# Designing a minibinder for a NUDIX domain protein

The target is a NUDIX domain-containing protein from Micromonosporaceae.

Target sequence: MSGRADFRIAGVILVDVAGRLLLQLRDGNTRVDPHRWCLPGGHVEDGEDFLAAAHRELFEETGLEVEALDLFTRELLPSARFPGAVGEFAIFYAATGATDDDVVCGEGAAMRFVDPGTVAGLEFGAAYAVIVPRFLASKEYEALLSA

Starting binder: MTFELEGKTIEVVKVTKHEWVLPWKDPKIDEDLYIGIIVFIEDGEVEYLAHHLISEEFALGVVEKFIENFPEVLKLNQ

Predicted structure:
């Protein structure tokens, strides 16, 4: 009997000094959510936990590092690509002093800090359509803005 | 936007003009974990995806209750 999740994804919400979120626009060359917005992140590898995967994927996709990541939420969603499969998402967050100029060699069509006021106009992959607005309404986000 | 089914508060999150996610918390599965169903609606036809942790009978009930509470979703793509 397999476990509760058939694949595991770690994602990261970085918030800059202006309260903007680092988001990734996927290009048409990916099988996962082509042309949709998502977070920096990726699959958790064998022998790796979610937190380690979050740090690794953040660095691989953006060139950025942070001292610590805190868990925001965990979610289980079905996969449109693998019918019947269960995906577990663990989403971490942190503040950053980085700007768009510090982002190096992101995957996809774009990787940039996006103003929260424009998020409602973006088309996200299904998981991120739930997670990003929930984060923007969260105590965690408000706390970062107050710091 | 939410609706109730069997004591669960189910959220309604629009993803695209054709796609919704309906997440909820189910303490019997994991009290710190959201689970959800993805619903696709086009030209009045309704399809959905649910994972095996949700029975087919309950998943169908969620979709039916969603449409009952928000019948306008069947017409949003005219």
């Amino acid at each position: 009997m397999s476990g509760r999740a058939d694949f595991r994804i770690a994602g990261v919400i970085l918030v800059d000094v202006a309260g903007r979120l680092l988001l990734q626009l996927r290009d048409g060359n990916t099988r996962v959510d082509p042309h949709r917005w998502c977070l920096p992140g990726g699959h958790v590898e064998d022998g790796e936990d979610f937190l380690a995967a979050a740090h690794r994927e953040l660095f691989e996709e953006t060139g950025l590092e942070v001292e610590a990541l805190d868990l925001f939420t965990r979610e289980l969603l079905p996969s449109a690509r693998f019918p019947g499969a269960v995906g577990e998402f663990a989403i971490f967050y942190a503040a950053t002093g980085a700007t768009d100029d510090d982002v190096v060699c992101g995957e996809g069509a774009a990787m940039r800090f996006v103003d929260p006021g424009t998020v409602a106009g973006l088309e996200f992959g299904a998981a991120y359509a739930v997670i990003v607005p929930r984060f923007l309404a969260s105590k965690e986000y408000e706390a970062l803005l107050s710091a | 936007m939410t609706f109730e089914l069997e004591g669960k508060t189910i959220e309604v999150v629009k993803v695209t003009k054709h796609e919704w996610v309906l997440p909820w918390k189910d303490p019997k599965i994991d009290e710190d974990l959201y689970i959800g169903i993805i619903v696709f609606i086009e030209d009045g036809e309704v399809e959905y995806l649910a994972h095996h942790l949700i029975s087919e009978e309950f998943a169908l009930g969620v979709v039916e209750k969603f449409i009952e509470n928000f019948p306008e979703v069947l017409k949003l793509n005219q």

All structures and binding changes here are computed by a model, not measured.

## Design 1: I35P/I38E

Compared with the starting binder, does I35P/I38E improve predicted binding?

Prediction: No, binding declines sharply, with no reliable pose. Binder strand residues I35 and I38 originally rest against target L76 and P78. Proline may disrupt the strand, while glutamate brings charge to a nonpolar contact.

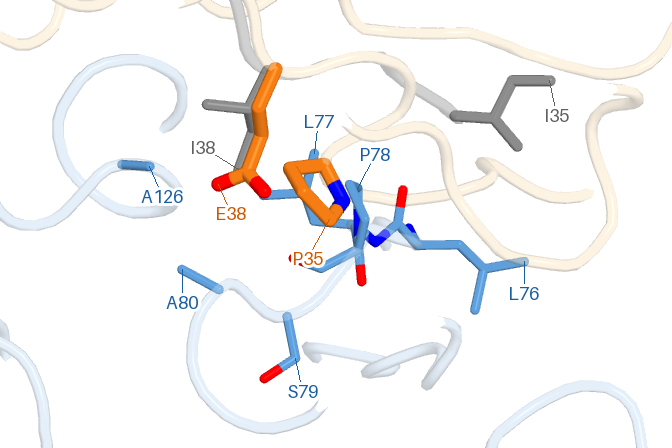
I35P/I38E overlaid on the earlier pose near target L76 and P78, with old side chains gray, new ones orange and target residues blue. Only one of the repeated predictions is pictured each time, with dashes for its possible hydrogen bonds; the text counts only contacts that most of the models share.

## Design 2: P23R/I29F

With P23R/I29F, is the binder predicted to become less sticky?

Prediction: Yes, much less sticky, and its placement is uncertain. Binder P23 lies against target V130, while loop residue I29 only grazes target R4. A long, charged arginine may suit the valine poorly.

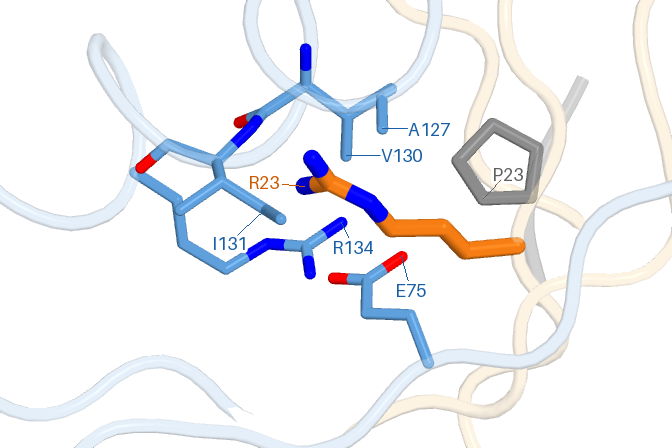
P23R overlaid on the earlier pose near target V130 and R134.

## Design 3: I38A/A50K

Is I38A/A50K a good or bad idea for predicted binding?

Prediction: Bad idea; binding drops, and the pose is unreliable. Binder I38 covers target P78, which A50 brushes. Shrinking one and adding charge at the other could each weaken this nonpolar patch.

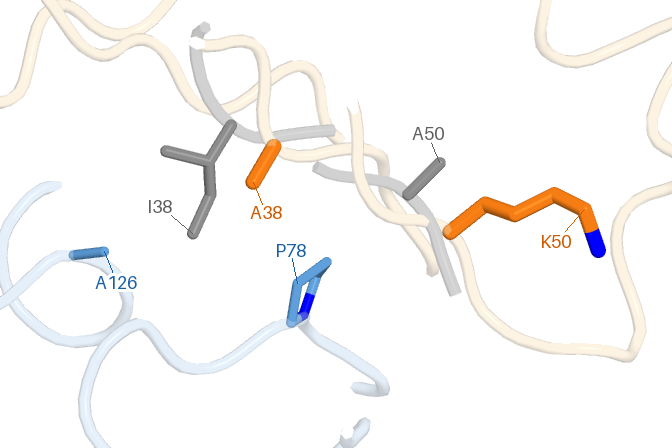
I38A/A50K near target P78 and A126.

## Design 4: L49I/H52P

Does L49I/H52P represent a predicted improvement?

Prediction: Yes, an improvement. Binder I49 keeps leucine's contacts with target P78 and A80 and adds P83. In the binder's loop, P52 retains target V86 and adds A85. Broader nonpolar coverage may explain the gain, and this becomes the running best.

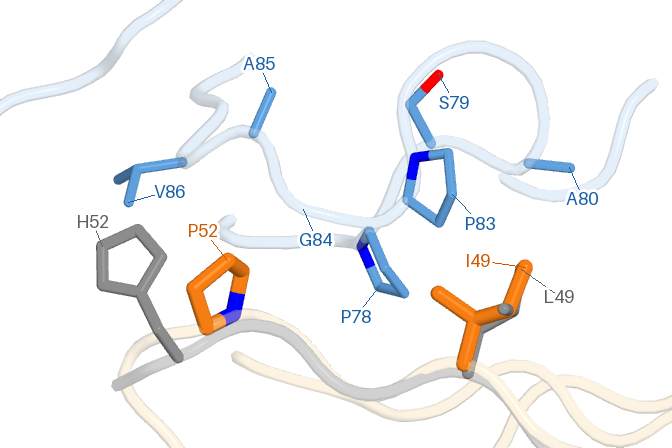
L49I/H52P near target P78, P83, A85 and V86.

## Design 5: E11Q/L33P

Against the running best, does E11Q/L33P improve predicted binding?

Prediction: No, binding declines steeply, leaving no dependable pose. Glutamine lacks the charge for binder E11's salt bridge with target R134. Proline may also distort the loop where binder L33 meets target R74, E75 and L76.

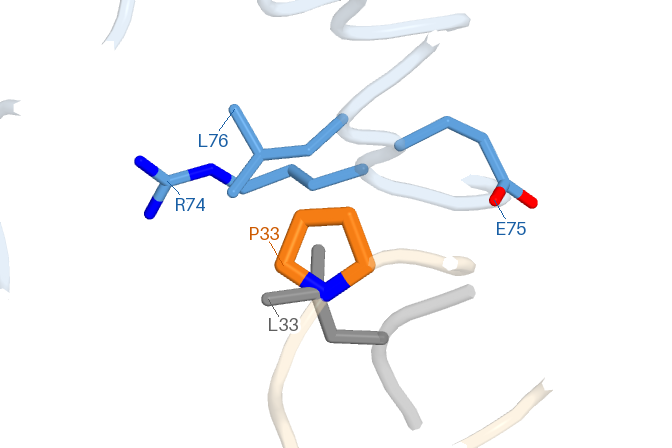
L33P near target R74, E75 and L76.

## Design 6: I38M/I49D

Does I38M/I49D make the modelled binder less sticky?

Prediction: Yes, less sticky. Binder M38 reaches beyond target P78 to A80 and A126, but D49 loses A80 and only skims P78 and P83. Aspartate may bring its charge here without finding a polar partner.

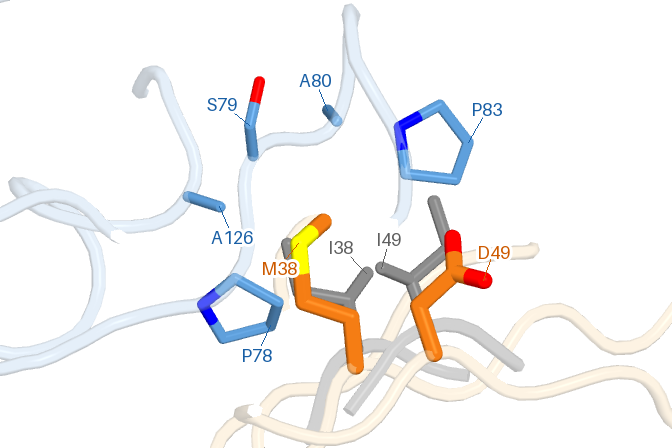
I38M/I49D near target P78, A80, P83 and A126.

## Design 7: I38M/H51P

I38M/H51P: good or bad for predicted binding?

Prediction: Neither, really; binding holds about steady. Binder M38 keeps target P78. P51 retains target L76 and gains P78, but loses L77, V86 and histidine's hydrogen bond to the G87 backbone. Elsewhere, binder L53 gains target L76, while losses include binder E11's salt bridge. These changes may cancel.

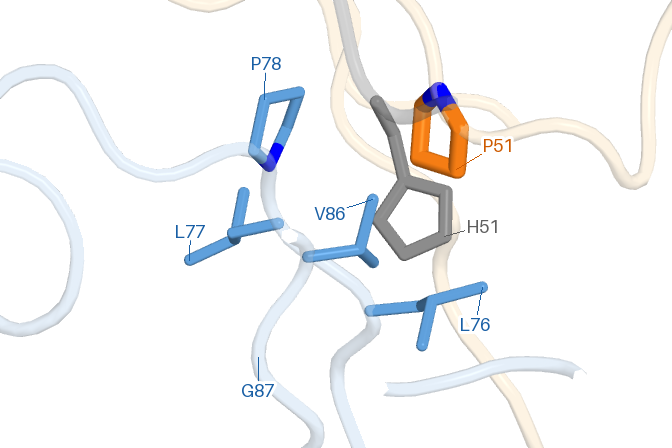
H51P near target L76, P78, V86 and G87.

## Design 8: V21P/G36R

Is V21P/G36R a predicted improvement?

Prediction: No, a large regression, without a trustworthy pose. Binder V21 sits against target A126 and V130, and binder G36 hydrogen-bonds backbone to backbone with target L76. Proline could break a strand, and arginine could crowd the pairing.

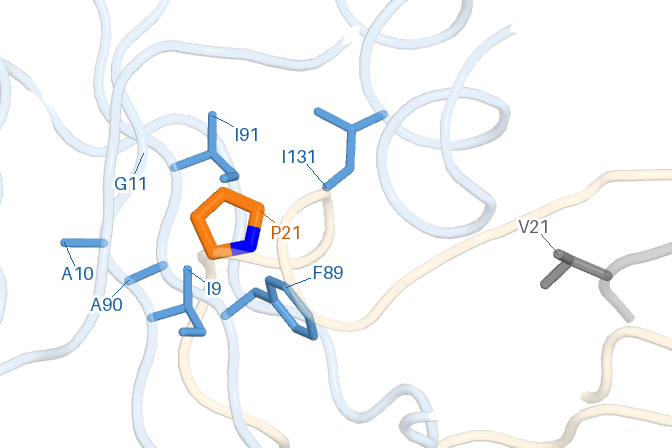
V21P overlaid on the earlier pose, with target I9, F89, I91 and I131.

## Design 9: I38M/I49V

Does I38M/I49V bind better than the running best in the model?

Prediction: No, binding is on a par. Binder M38 adds target A80 and A126, while the shorter V49 keeps only P78. Methionine plausibly makes up for the lost coverage.

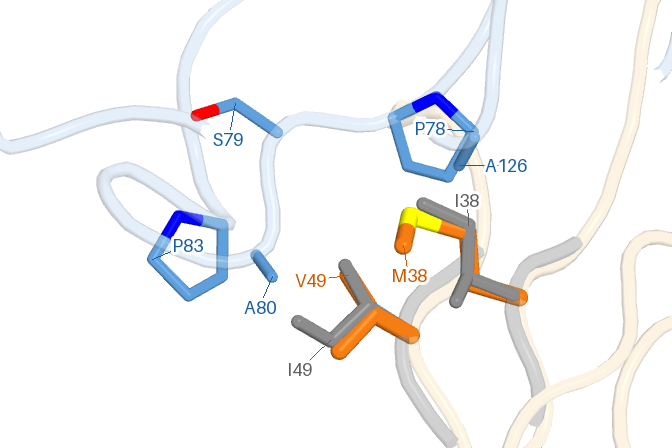
I38M/I49V near target P78, A80, P83 and A126.

## Design 10: L33V/I49L

With L33V/I49L, does predicted stickiness fall?

Prediction: Yes, greatly, and no clear pose emerges. Leucine at binder position 49 already meets target P78 and A80 in the starting design. Suspicion therefore leans toward L33V, beside target R74 to L76, though neither mutation is isolated.

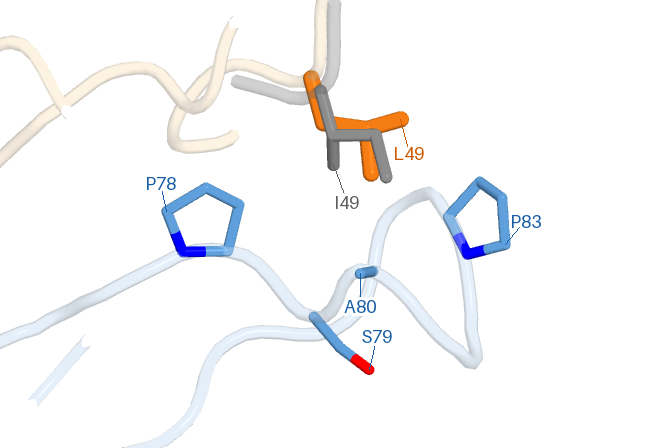
I49L near target P78, A80 and P83.

## Design 11: V15M/A50L

Is V15M/A50L good or bad for predicted affinity?

Prediction: Bad; affinity plunges, and the pose is uncertain. Binder V15 nestles against target helix residues A126 and A129, while A50 grazes target P78 and P83. The larger replacements may not fit.

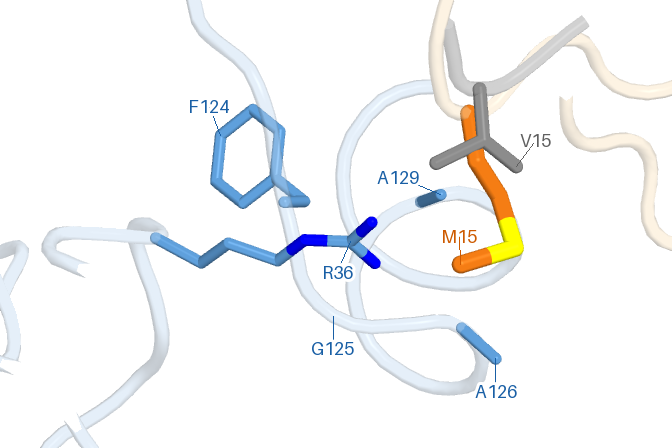
V15M near target A126 and A129.

## Design 12: V13L/P23I

Does V13L/P23I mark an improvement in computed binding?

Prediction: No, a major regression, with no credible placement. Binder V13 and P23 both touch target V130, and V13 also meets A129. The replacements stay nonpolar, suggesting that shape matters against this helix.

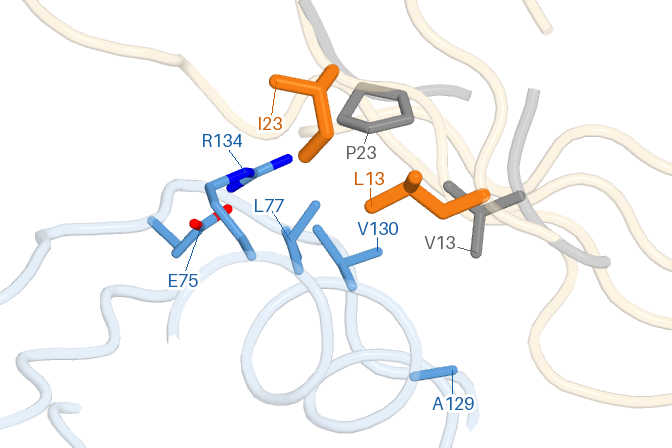
V13L/P23I overlaid on the earlier pose near target A129 and V130.

## Design 13: L33P/G36A

Relative to the running best, does L33P/G36A improve predicted binding?

Prediction: No, binding declines heavily, and the model cannot place the binder reliably. Both mutations flank binder Y34, which pairs with the backbone of target R74 and L76. Proline's rigidity or alanine's added methyl could disturb that pairing.

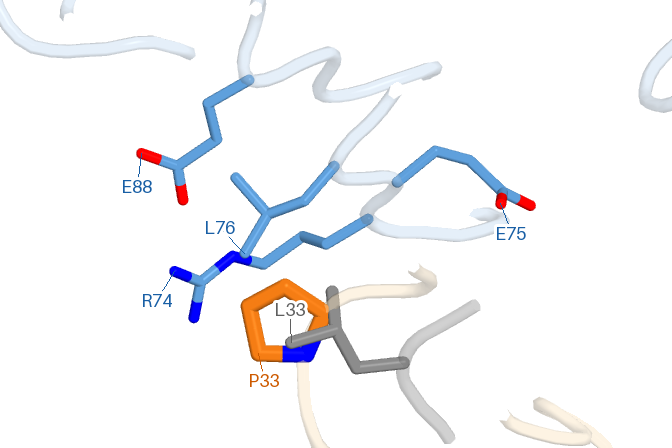
L33P near target R74, E75 and L76.

## Design 14: E19H/P23M

Is the E19H/P23M binder expected to be less sticky?

Prediction: Yes, far less, with an unreliable pose. Binder E19 lies near the like-charged target D33 but forms a salt bridge with target R36, which histidine probably forfeits. Methionine may also fit target V130 less neatly than binder P23 does.

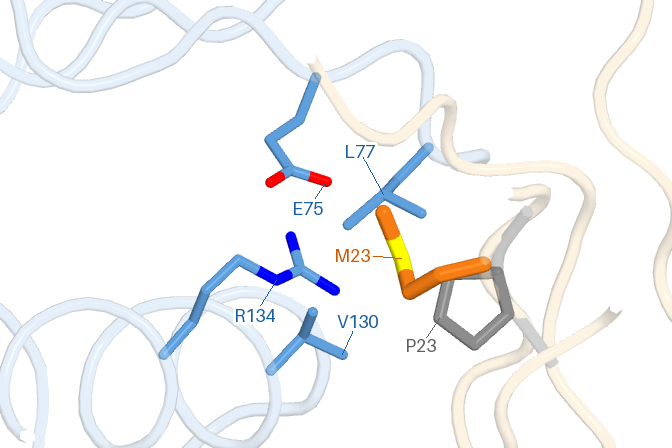
P23M overlaid on the earlier pose near target V130 and R134.

## Design 15: L5Y/H51P

L5Y/H51P: good or bad idea for modelled binding?

Prediction: Good idea; affinity rises, making this the running best. Neither residue at binder position 5 steadily touches the target. P51 keeps target V86 and gains P78, but gives up L76, L77 and the G87 hydrogen bond. Binder I49 also loses target P83. These contacts do not explain the gain.

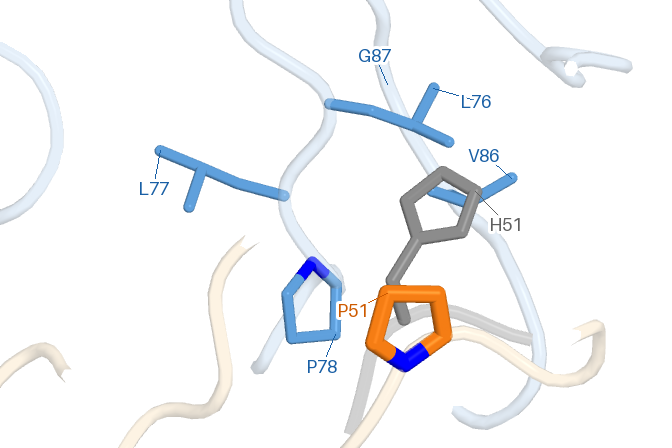
H51P near target L76, P78, V86 and G87.

## Design 16: D30A/L33A

Does D30A/L33A improve on the running best in the model?

Prediction: No, a regression. Binder A30 touches target L76 but cannot keep aspartate's salt bridge with R74, and A33 retains R74 while losing E75 and L76. A new backbone hydrogen bond between binder E31 and target R74 apparently cannot compensate.

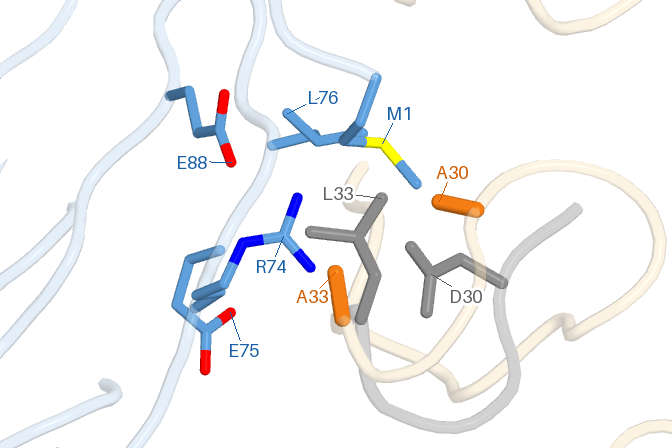
D30A/L33A near target R74, E75 and L76.

## Design 17: E11G/V15I

Does E11G/V15I improve predicted binding over the running best?

Prediction: No, binding declines. Glycine removes binder E11's salt bridge with target R134, and binder I15 keeps target A126 but loses A129. Either loss could contribute.

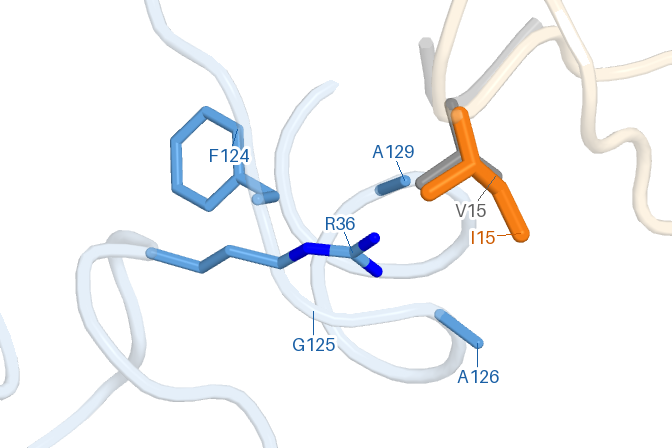
V15I near target A126 and A129.

## Design 18: L33I/A50S

Does L33I/A50S lower the binder's predicted stickiness?

Prediction: No, it is about equally sticky. Binder I33 preserves the contacts with target R74, E75 and L76 and adds E88. Binder S50, like alanine, only brushes target P78. Similar side-chain sizes probably preserve the fit.

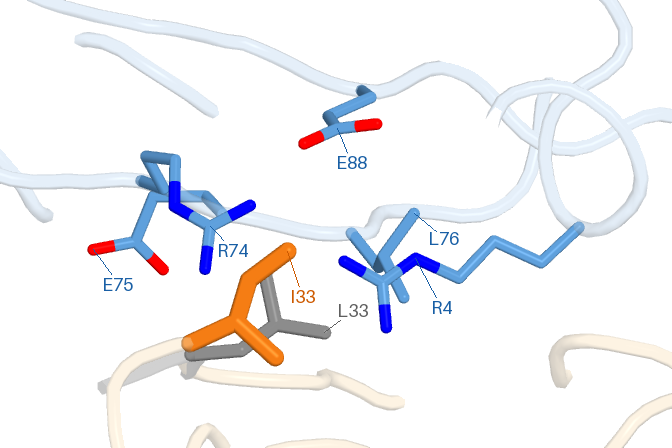
L33I near target R74, L76 and E88.

## Design 19: I38M/I49D

On the present running best, is I38M/I49D good or bad for predicted binding?

Prediction: Good; affinity rises, and both mutations are kept. Binder M38 holds target P78. D49 loses target A80 but keeps P78 and hydrogen-bonds to the G84 backbone, while binder P51 gains target L76. The same pair lowers predicted binding in design 6, so L5Y/H51P may help aspartate find a polar partner.

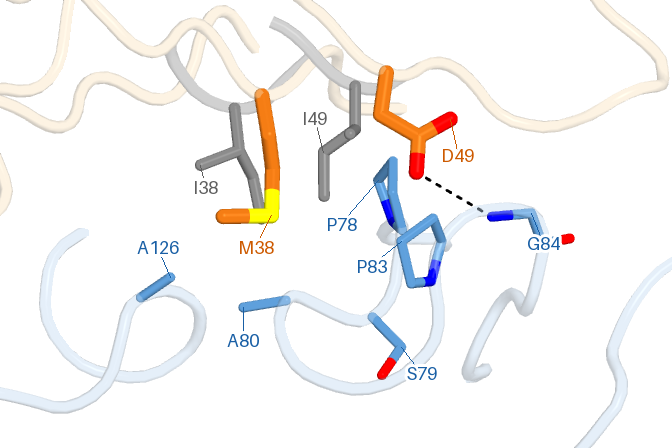
I38M/I49D near target P78, A80 and G84.

## What this target wants

Design 19 is the overall best, predicted to bind far better than the start through a confidently modelled interface. It carries L5Y/I38M/L49D/H51P/H52P.

Final binder: MTFEYEGKTIEVVKVTKHEWVLPWKDPKIDEDLYIGIMVFIEDGEVEYDAPPLISEEFALGVVEKFIENFPEVLKLNQ

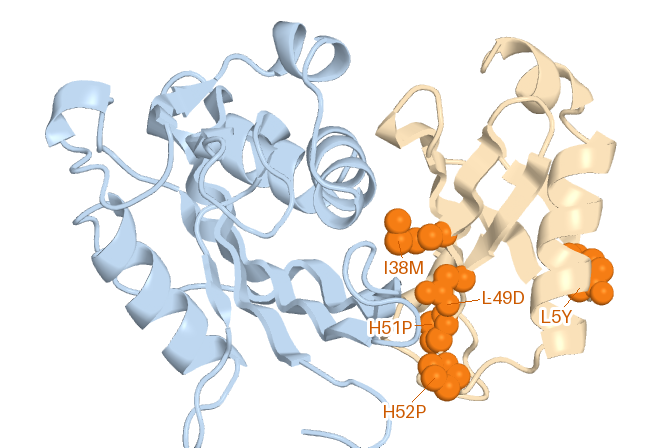
The final complex, with the target pale blue, the binder pale orange and side chains that differ from the start as orange spheres.

The predictions favor keeping the strand pairing of binder Y34 and G36 with target R74 and L76, with leucine or isoleucine at binder position 33. They favor compact nonpolar residues, binder V13, V15, V21 and P23, against the target helix bearing A126, A129 and V130. Acidic binder residues E11, E19 and D30 complement target R134, R36 and R74, respectively.

The predicted gains cluster around the target's P78 to V86 stretch. There the model favors isoleucine or methionine at binder position 38, a small residue at 50, and prolines at 51 and 52. Position 49 accepts a branched nonpolar residue, or aspartate when it can reach the target's G84 backbone.

The predictions argue against new prolines in or just before the contacting strands, any side chain at binder position 36, extra bulk against the helix, and lost salt bridges. Because every mutation comes paired with another, these individual preferences remain inferences.